The antibody Fv studied here covers a patch of Ribonuclease Y from the Terrabacteria group, formed by the beginning of a helix and the loops around it. The patch mixes hydrophobic side chains with small polar residues, charges and exposed backbone. All structures and outcomes are model predictions, so experiments could show different effects on binding.

The target sequence, possibly a single domain of the protein, is: MERIAAIAESELFTRCLSGIEAAEVDRVFCRHGLPHLLDVARIAWILNLERGCGLRRDVVYAAALLHDIGRAAQYQTGEPHDEAGTRVAVEVLDALPEPLRFSGTDRAAILYAVGGHRGALAGREGDAHEGPATADVLARLIKEADGRSRACFSCAARDACYWSEERKNLSMDI

The starting Fv is: VH: EVQLVESGGGLVKPGGSLKLSCTASGFTFSDYEMSWVRQTPEKRLEWVAFIRDNGKLKYYPDTVKGRFTISRDNAENTLYLQMSSLKSEDTAIYYCARELLDSDAYWGLGTTLTVSS VL: DIQMTQSPSSLSASLGGRVTITCKASQDVYKLVAWYQHKPGKGPRLLIHYADKLGPGIPSRFSGSGSGRDYSFSISNLEPEDVATYYCLQIFGSFSFGAGTKLELK

Co-folded model of the target and the binder:
Amino acid sequence: MERIAAIAESELFTRCLSGIEAAEVDRVFCRHGLPHLLDVARIAWILNLERGCGLRRDVVYAAALLHDIGRAAQYQTGEPHDEAGTRVAVEVLDALPEPLRFSGTDRAAILYAVGGHRGALAGREGDAHEGPATADVLARLIKEADGRSRACFSCAARDACYWSEERKNLSMDI
Amino acid sequence: EVQLVESGGGLVKPGGSLKLSCTASGFTFSDYEMSWVRQTPEKRLEWVAFIRDNGKLKYYPDTVKGRFTISRDNAENTLYLQMSSLKSEDTAIYYCARELLDSDAYWGLGTTLTVSS
Amino acid sequence: DIQMTQSPSSLSASLGGRVTITCKASQDVYKLVAWYQHKPGKGPRLLIHYADKLGPGIPSRFSGSGSGRDYSFSISNLEPEDVATYYCLQIFGSFSFGAGTKLELK
Repeated sequence: MERIAAIAESELFTRCLSGIEAAEVDRVFCRHGLPHLLDVARIAWILNLERGCGLRRDVVYAAALLHDIGRAAQYQTGEPHDEAGTRVAVEVLDALPEPLRFSGTDRAAILYAVGGHRGALAGREGDAHEGPATADVLARLIKEADGRSRACFSCAARDACYWSEERKNLSMDI
Repeated sequence: EVQLVESGGGLVKPGGSLKLSCTASGFTFSDYEMSWVRQTPEKRLEWVAFIRDNGKLKYYPDTVKGRFTISRDNAENTLYLQMSSLKSEDTAIYYCARELLDSDAYWGLGTTLTVSS
Repeated sequence: DIQMTQSPSSLSASLGGRVTITCKASQDVYKLVAWYQHKPGKGPRLLIHYADKLGPGIPSRFSGSGSGRDYSFSISNLEPEDVATYYCLQIFGSFSFGAGTKLELK
């Protein structure tokens, strides 16, 4: 978890996160600040343990912390957050002190989860966009955790939300 | 002195089975992810299996999926590749590799599998 | 699968010269690229990792560069021991190697 502390304290991450939180101060729907990122991390970690996936905790948390970071650029310039997020994640991971850098395969898994966690459904054409073989489990867990992180059962904006009732999390089961 | 020593190669008929071993020494085997990579007679390198340090995540390309199984015994510092339904296309030198991209990358000398009638 | 299109397939160059080998990925691989040297009877040897960083103990006459889909590898001041086959590798997707470049001295 030392790597996770280094990510959370990094200049680029903290700047992007502060920008997201400032842009969302009046948002009535699901927000993408630190509480959301930690919910995704914890839910993905629980799923990893329950399913015996064998992912490292620092890899799961890194993917969760970085998965929405591109929203800072999206709010500022309108750039798609998946594309911006992958670029920002590369910079954050590359800036880690050398003893704290992730291995090549873990870095690939994190970047795939950041860039592909929403895009997996957008790539529904079944095209040759193959992600890393080792990354596929992480990306699926982050995508599932992201969706399950919404507490729709207690959301004041539930009736105005664009999610269908079938998609909403109307019971507490994680 | 890091060492990876592959063994178990040989001549096998199509449809046959063979199990390769790779014995590791000079480093903490259980800290590293491992791969099997093969070099074909055409001198192409092809990745054939990957396993996480704890043995819980395993990945294969479609060309060998369902036929090859990677495993590890961390107590014995040994990596395995169980191959079945062998085809002539599986003829290659098989390398045991510690990592593939990081500065700790290291490969054994390989063991030769020949699949021939 | 992510394809790594490596060129040229073979090179012939003089001692002390310089050669460049390229790999083009079928999609962005985010600099998760290695360059390997392989000689018969030996295991492949890591030369460059993360597209542009020297492997441990590798002479500075080896270099790499690139980003996105386009990656290059160069050897300067060629020496007789550089006779080998060279491969690029990406590990962002299912791990894949370029087809290789056989280097010979004139």

Residues are numbered sequentially along each chain, not by an antibody numbering scheme. Each variant is compared with the parent, the best design up to that point.

## Variant 1: heavy-chain 52 and light-chain 32

Heavy-chain R52->N / light-chain L32->F is strongly disfavored by the calculation. In the parent, R52 in CDR-H2 forms a salt bridge with target D106, while also lying near the like-charged target R56. L32 in CDR-L1 rests against target R107 and A108. The variant has no reliable predicted placement, so its contacts cannot be read. Asparagine gives up the charge and phenylalanine may crowd the helix, but this pair alone cannot separate those effects.

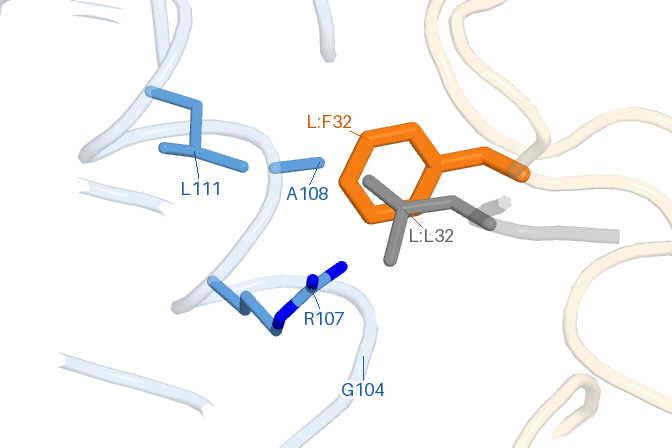
Light-chain L32->F near target G104, R107, A108 and L111, with the old side chain in gray, the new one in orange and target residues in blue. The close-ups each come from a single predicted structure, whose polar contacts are dashed; only those that persist from model to model count as bonds in the text.

## Variant 2: heavy-chain 56 and light-chain 30

The calculation strongly favors heavy-chain K56->I / light-chain Y30->L. In CDR-H2, isoleucine lies against target G54 just as lysine did, but without a charge. In CDR-L1, leucine keeps tyrosine's contacts with target T86 and L111 and lets go of V90. An unfavorable approach between light-chain K53 and target R101 also disappears. Compact hydrophobic side chains may suit both sites, though neither swap can take the credit alone. Both are carried forward in the new parent.

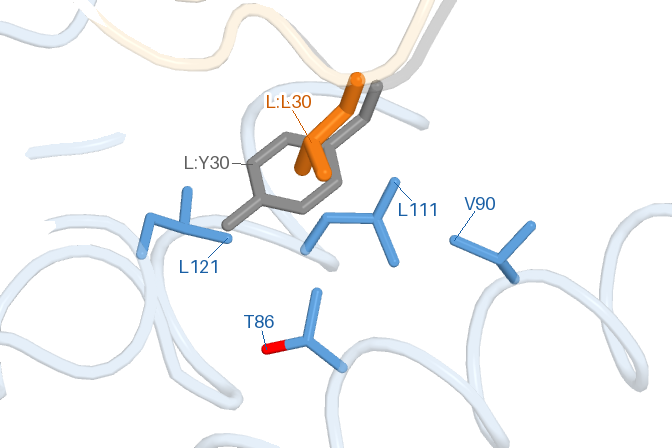
Light-chain Y30->L with target T86, V90, L111 and L121.

## Variant 3: heavy-chain 50 and 52

Heavy-chain F50->D / R52->V is heavily disfavored. The parent's F50 sits against target T105, beside the salt bridge from R52 to target D106. The model cannot place the variant with confidence. Losing the ring and the positive charge, while adding a carboxylate near D106, plausibly makes this part of CDR-H2 a poor match.

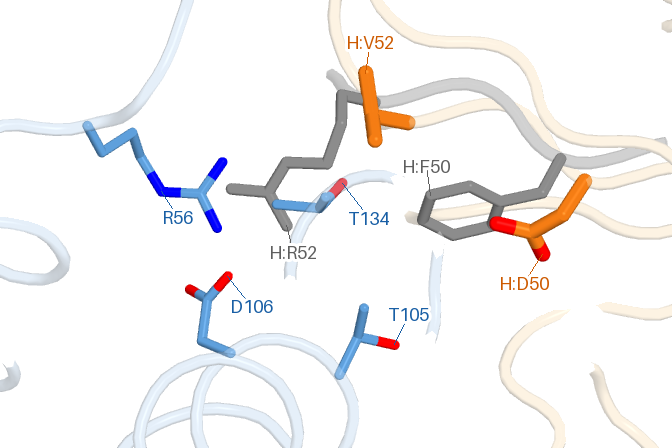
Heavy-chain F50->D / R52->V with target R56, T105, D106 and T134.

## Variant 4: heavy-chain 57

On its own, heavy-chain L57->R is strongly disfavored by the calculation. This CDR-H2 leucine touches target L55 and T134 in the parent, whereas arginine reaches C53 and V137. The new side chain still finds contacts, but they are largely nonpolar and probably offer little compensation for its charge.

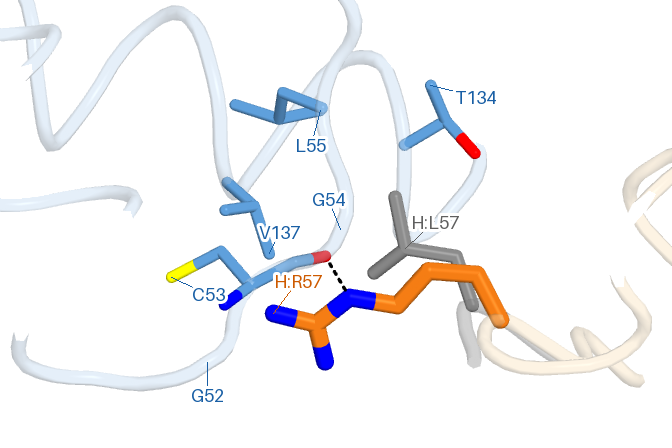
Heavy-chain L57->R among target G52, C53, G54, L55, T134 and V137.

## Variant 5: heavy-chain 57 and light-chain 28

Heavy-chain L57->Y / light-chain D28->M is also disfavored by a wide margin. No dependable arrangement emerges to replace the fit of L57 against target L55 and T134. D28 in CDR-L1 has no consistent target contact, which points suspicion at the bulky tyrosine, although an indirect effect of the methionine remains possible.

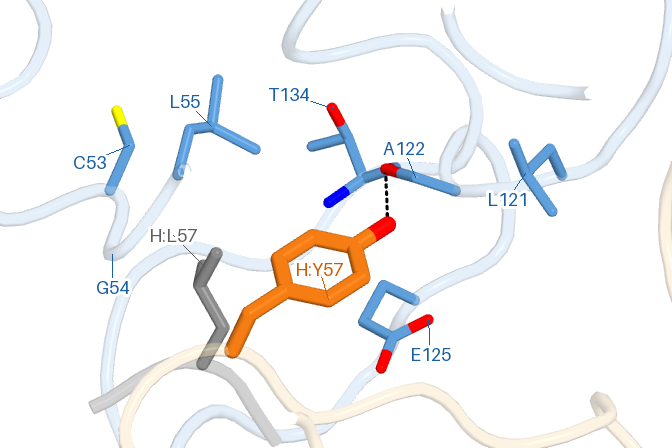
Heavy-chain L57->Y with target C53, G54, L55, L121, A122, E125 and T134.

## Variant 6: heavy-chain 52

The calculation is about indifferent to heavy-chain R52->N. Asparagine gives up the salt bridge to target D106, escapes the repulsion from target R56, and forms a hydrogen bond to the backbone of target G54. Heavy-chain Y59 also loses touch with target P132. These gains and losses appear to cancel, and the parent keeps R52. The result suggests that light-chain L32->F was the main problem in variant 1, although that variant had a different parent.

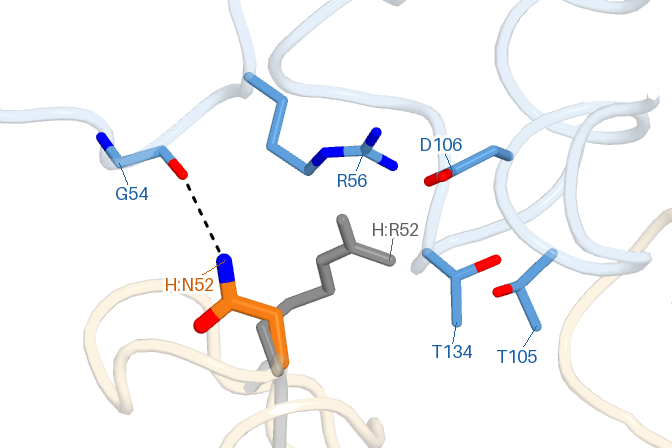
Heavy-chain R52->N with target G54, R56, T105, D106 and T134.

## Variant 7: light-chain 30 and 32

Light-chain L30->I / L32->V is strongly disfavored. In the parent, L30 meets target T86 and L111, and L32 meets target R107 and A108. The variant's position on the target is too uncertain to interpret. Both replacements remain hydrophobic but branch closer to the backbone, so shape may matter here as much as polarity. Either swap could be responsible.

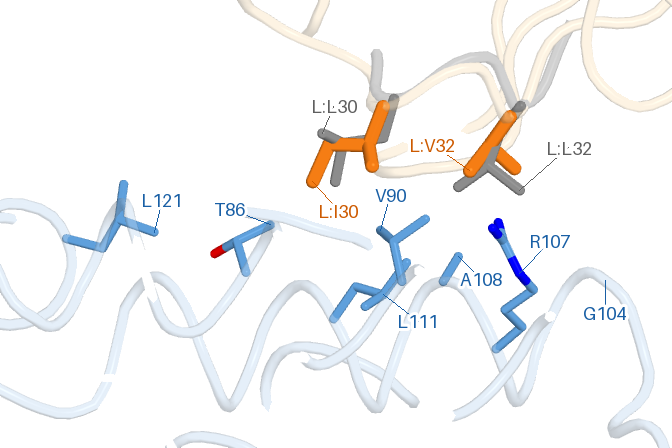
Light-chain L30->I / L32->V with target T86, V90, G104, R107, A108, L111 and L121.

## Variant 8: light-chain 50 and 94

The calculation disfavors light-chain Y50->N / S94->E. Y50 in CDR-L2 hydrogen-bonds to the backbone of target G104, while the shorter asparagine only brushes target R107. In CDR-L3, S94 grazes target E130, and glutamate instead grazes P132 and A133. Light-chain L32 also loses target R107, and light-chain F92 loses target A108. The missing hydrogen bond is a plausible cause, but so is a new negative charge near E130.

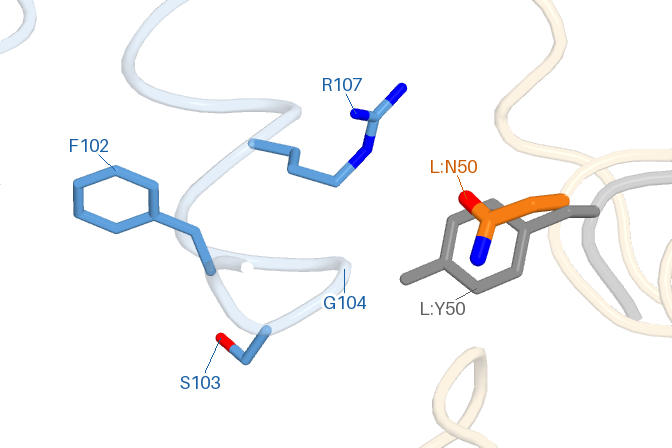
Light-chain Y50->N with target F102, S103, G104 and R107.

## Variant 9: light-chain 95

Light-chain F95->L is disfavored by the calculation. The CDR-L3 phenylalanine lies against target T105, whereas leucine makes no lasting target contact. Light-chain I91 loses T105 as well, and heavy-chain Y59 loses target P132. The ring seems both to reach the target and to support the packing around it.

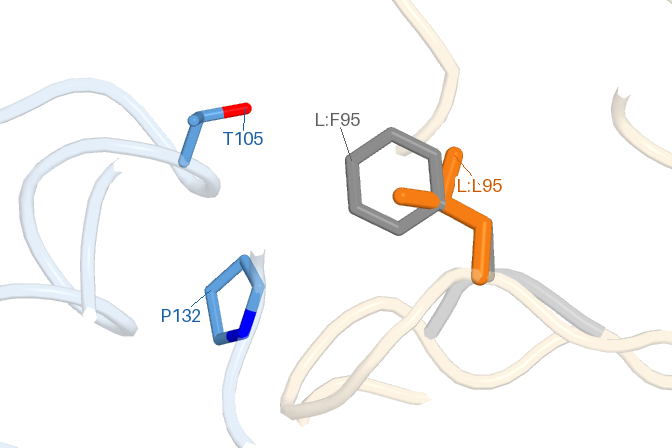
Light-chain F95->L with target T105 and P132.

## Variant 10: heavy-chain 54

With heavy-chain N54->Y, the design is heavily disfavored. The small amide of N54 in CDR-H2 hydrogen-bonds to the backbone of target G54. With tyrosine, the model finds no convincing way to seat the antibody. A large ring probably cannot reproduce that close polar contact.

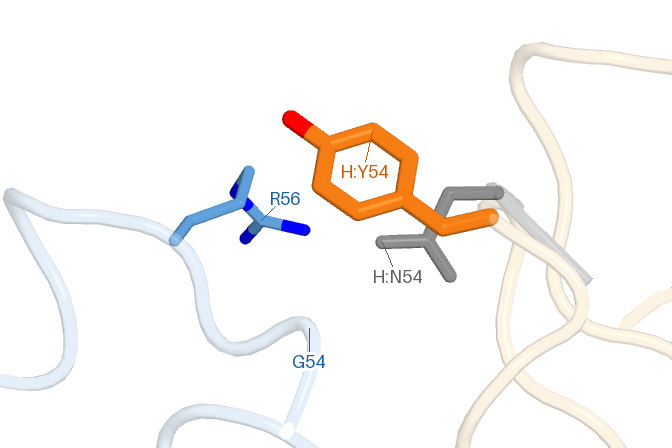
Heavy-chain N54->Y with target G54 and R56.

## Variant 11: light-chain 30

The calculation strongly disfavors light-chain L30->R. Leucine fits against target T86 and L111, while the arginine variant yields no trustworthy complex. Both tyrosine and leucine have been accommodated here, which suggests that a long, charged side chain is ill suited to this largely nonpolar spot.

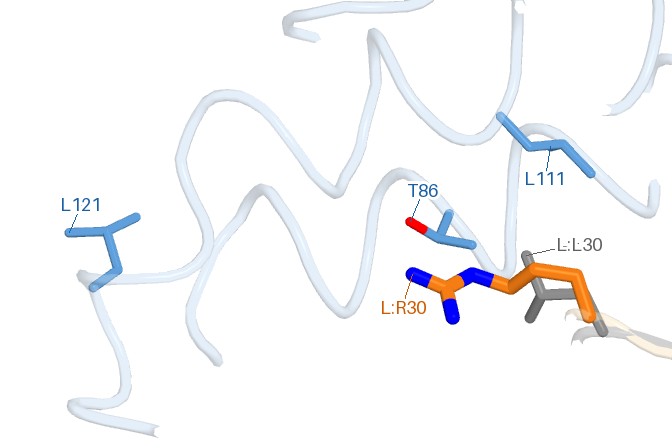
Light-chain L30->R with target T86, L111 and L121.

## Variant 12: heavy-chain 33 and light-chain 92

Heavy-chain E33->L / light-chain F92->H is disfavored by a large margin. E33 in CDR-H1 touches and hydrogen-bonds to target T105, and F92 in CDR-L3 rests on target A108 and Y112. The variant's placement is unresolved. Leucine cannot make the hydrogen bond, and histidine is smaller and more polar than phenylalanine, so both swaps may contribute.

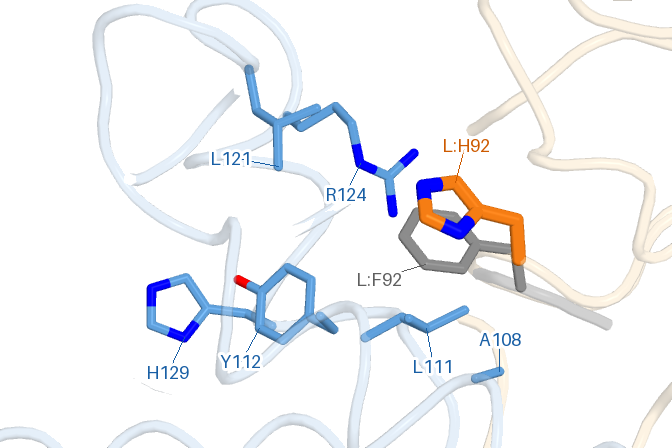
Light-chain F92->H with target A108, L111, Y112, L121, R124 and H129.

## Variant 13: light-chain 92

Light-chain F92->L is strongly disfavored by the calculation. Where phenylalanine covers target A108 and Y112, leucine only skims A108. This single swap indicates that hydrophobicity is not enough. The position likely needs the reach and broad nonpolar face of the phenyl ring.

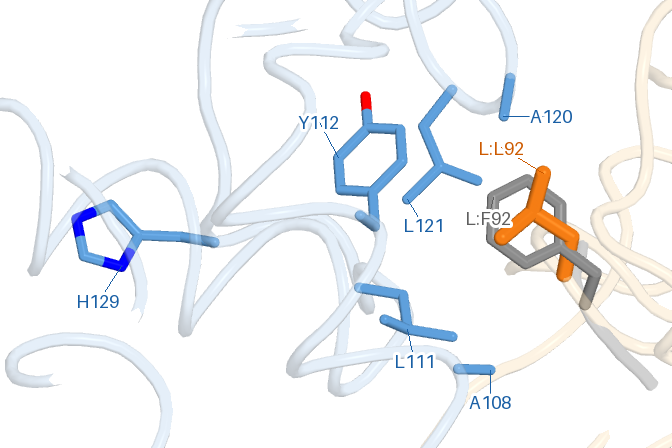
Light-chain F92->L with target A108, L111, Y112, A120, L121 and H129.

## Variant 14: heavy-chain 99

Heavy-chain E99->K is favored by the calculation. This CDR-H3 position makes only glancing contact with target S103, both before and after the charge reversal. The antibody shifts on the target, and heavy-chain Y59 loses contact with target G131. These contacts do not explain the gain, which may be indirect. The swap is carried forward.

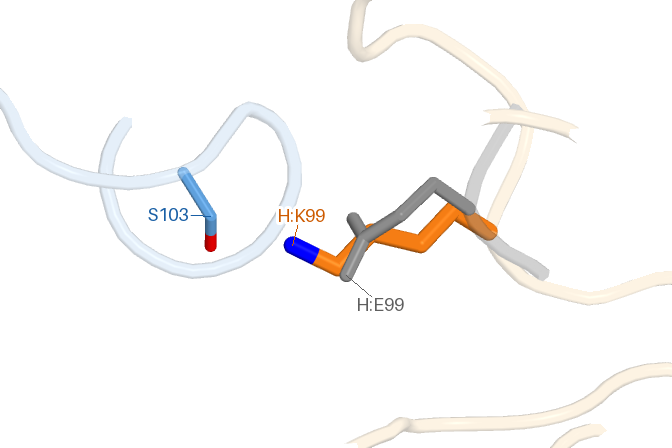
Heavy-chain E99->K beside target S103.

## The resulting design

The best design overall is variant 14, which carries heavy-chain K56->I / E99->K and light-chain Y30->L. The calculation strongly favors it over the start and predicts its interface with confidence.

Its sequence is: VH: EVQLVESGGGLVKPGGSLKLSCTASGFTFSDYEMSWVRQTPEKRLEWVAFIRDNGILKYYPDTVKGRFTISRDNAENTLYLQMSSLKSEDTAIYYCARKLLDSDAYWGLGTTLTVSS VL: DIQMTQSPSSLSASLGGRVTITCKASQDVLKLVAWYQHKPGKGPRLLIHYADKLGPGIPSRFSGSGSGRDYSFSISNLEPEDVATYYCLQIFGSFSFGAGTKLELK

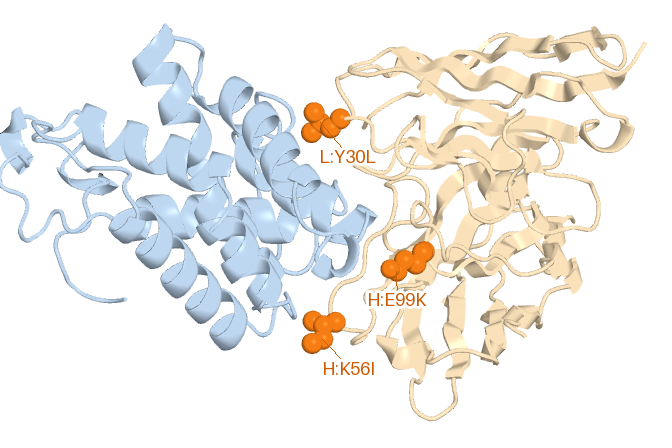
The whole final complex, with the target in pale blue, the binder in pale orange and the side chains that differ from the start as orange spheres.

## What this target wants

The predictions favor a close fit around target G104 and T105. Heavy-chain F50 and light-chain I91 and F95 enclose T105, while heavy-chain E33 and R52 hydrogen-bond to it. Light-chain Y50 and heavy-chain D102 bond to the G104 backbone. Farther along the helix, the favored arrangement has leucines at light-chain 30 and 32, and phenylalanine at light-chain 92 against target A108, L111 and Y112.

At the target's C53 to L55 loop, the predictions favor a small hydrogen-bonding residue at heavy-chain 54 and aliphatic side chains at 56 and 57, although I56 was introduced only as part of a pair. Heavy-chain 52 accepts arginine or asparagine, and lysine is preferred to glutamate at heavy-chain 99.

The swaps to avoid, by these predictions, are arginine at heavy-chain 57 or light-chain 30, tyrosine at heavy-chain 54, and leucine in place of the rings at light-chain 92 and 95. Paired swaps also argue, less directly, against resizing light-chain L32 or removing the side chains that contact target G104 and T105.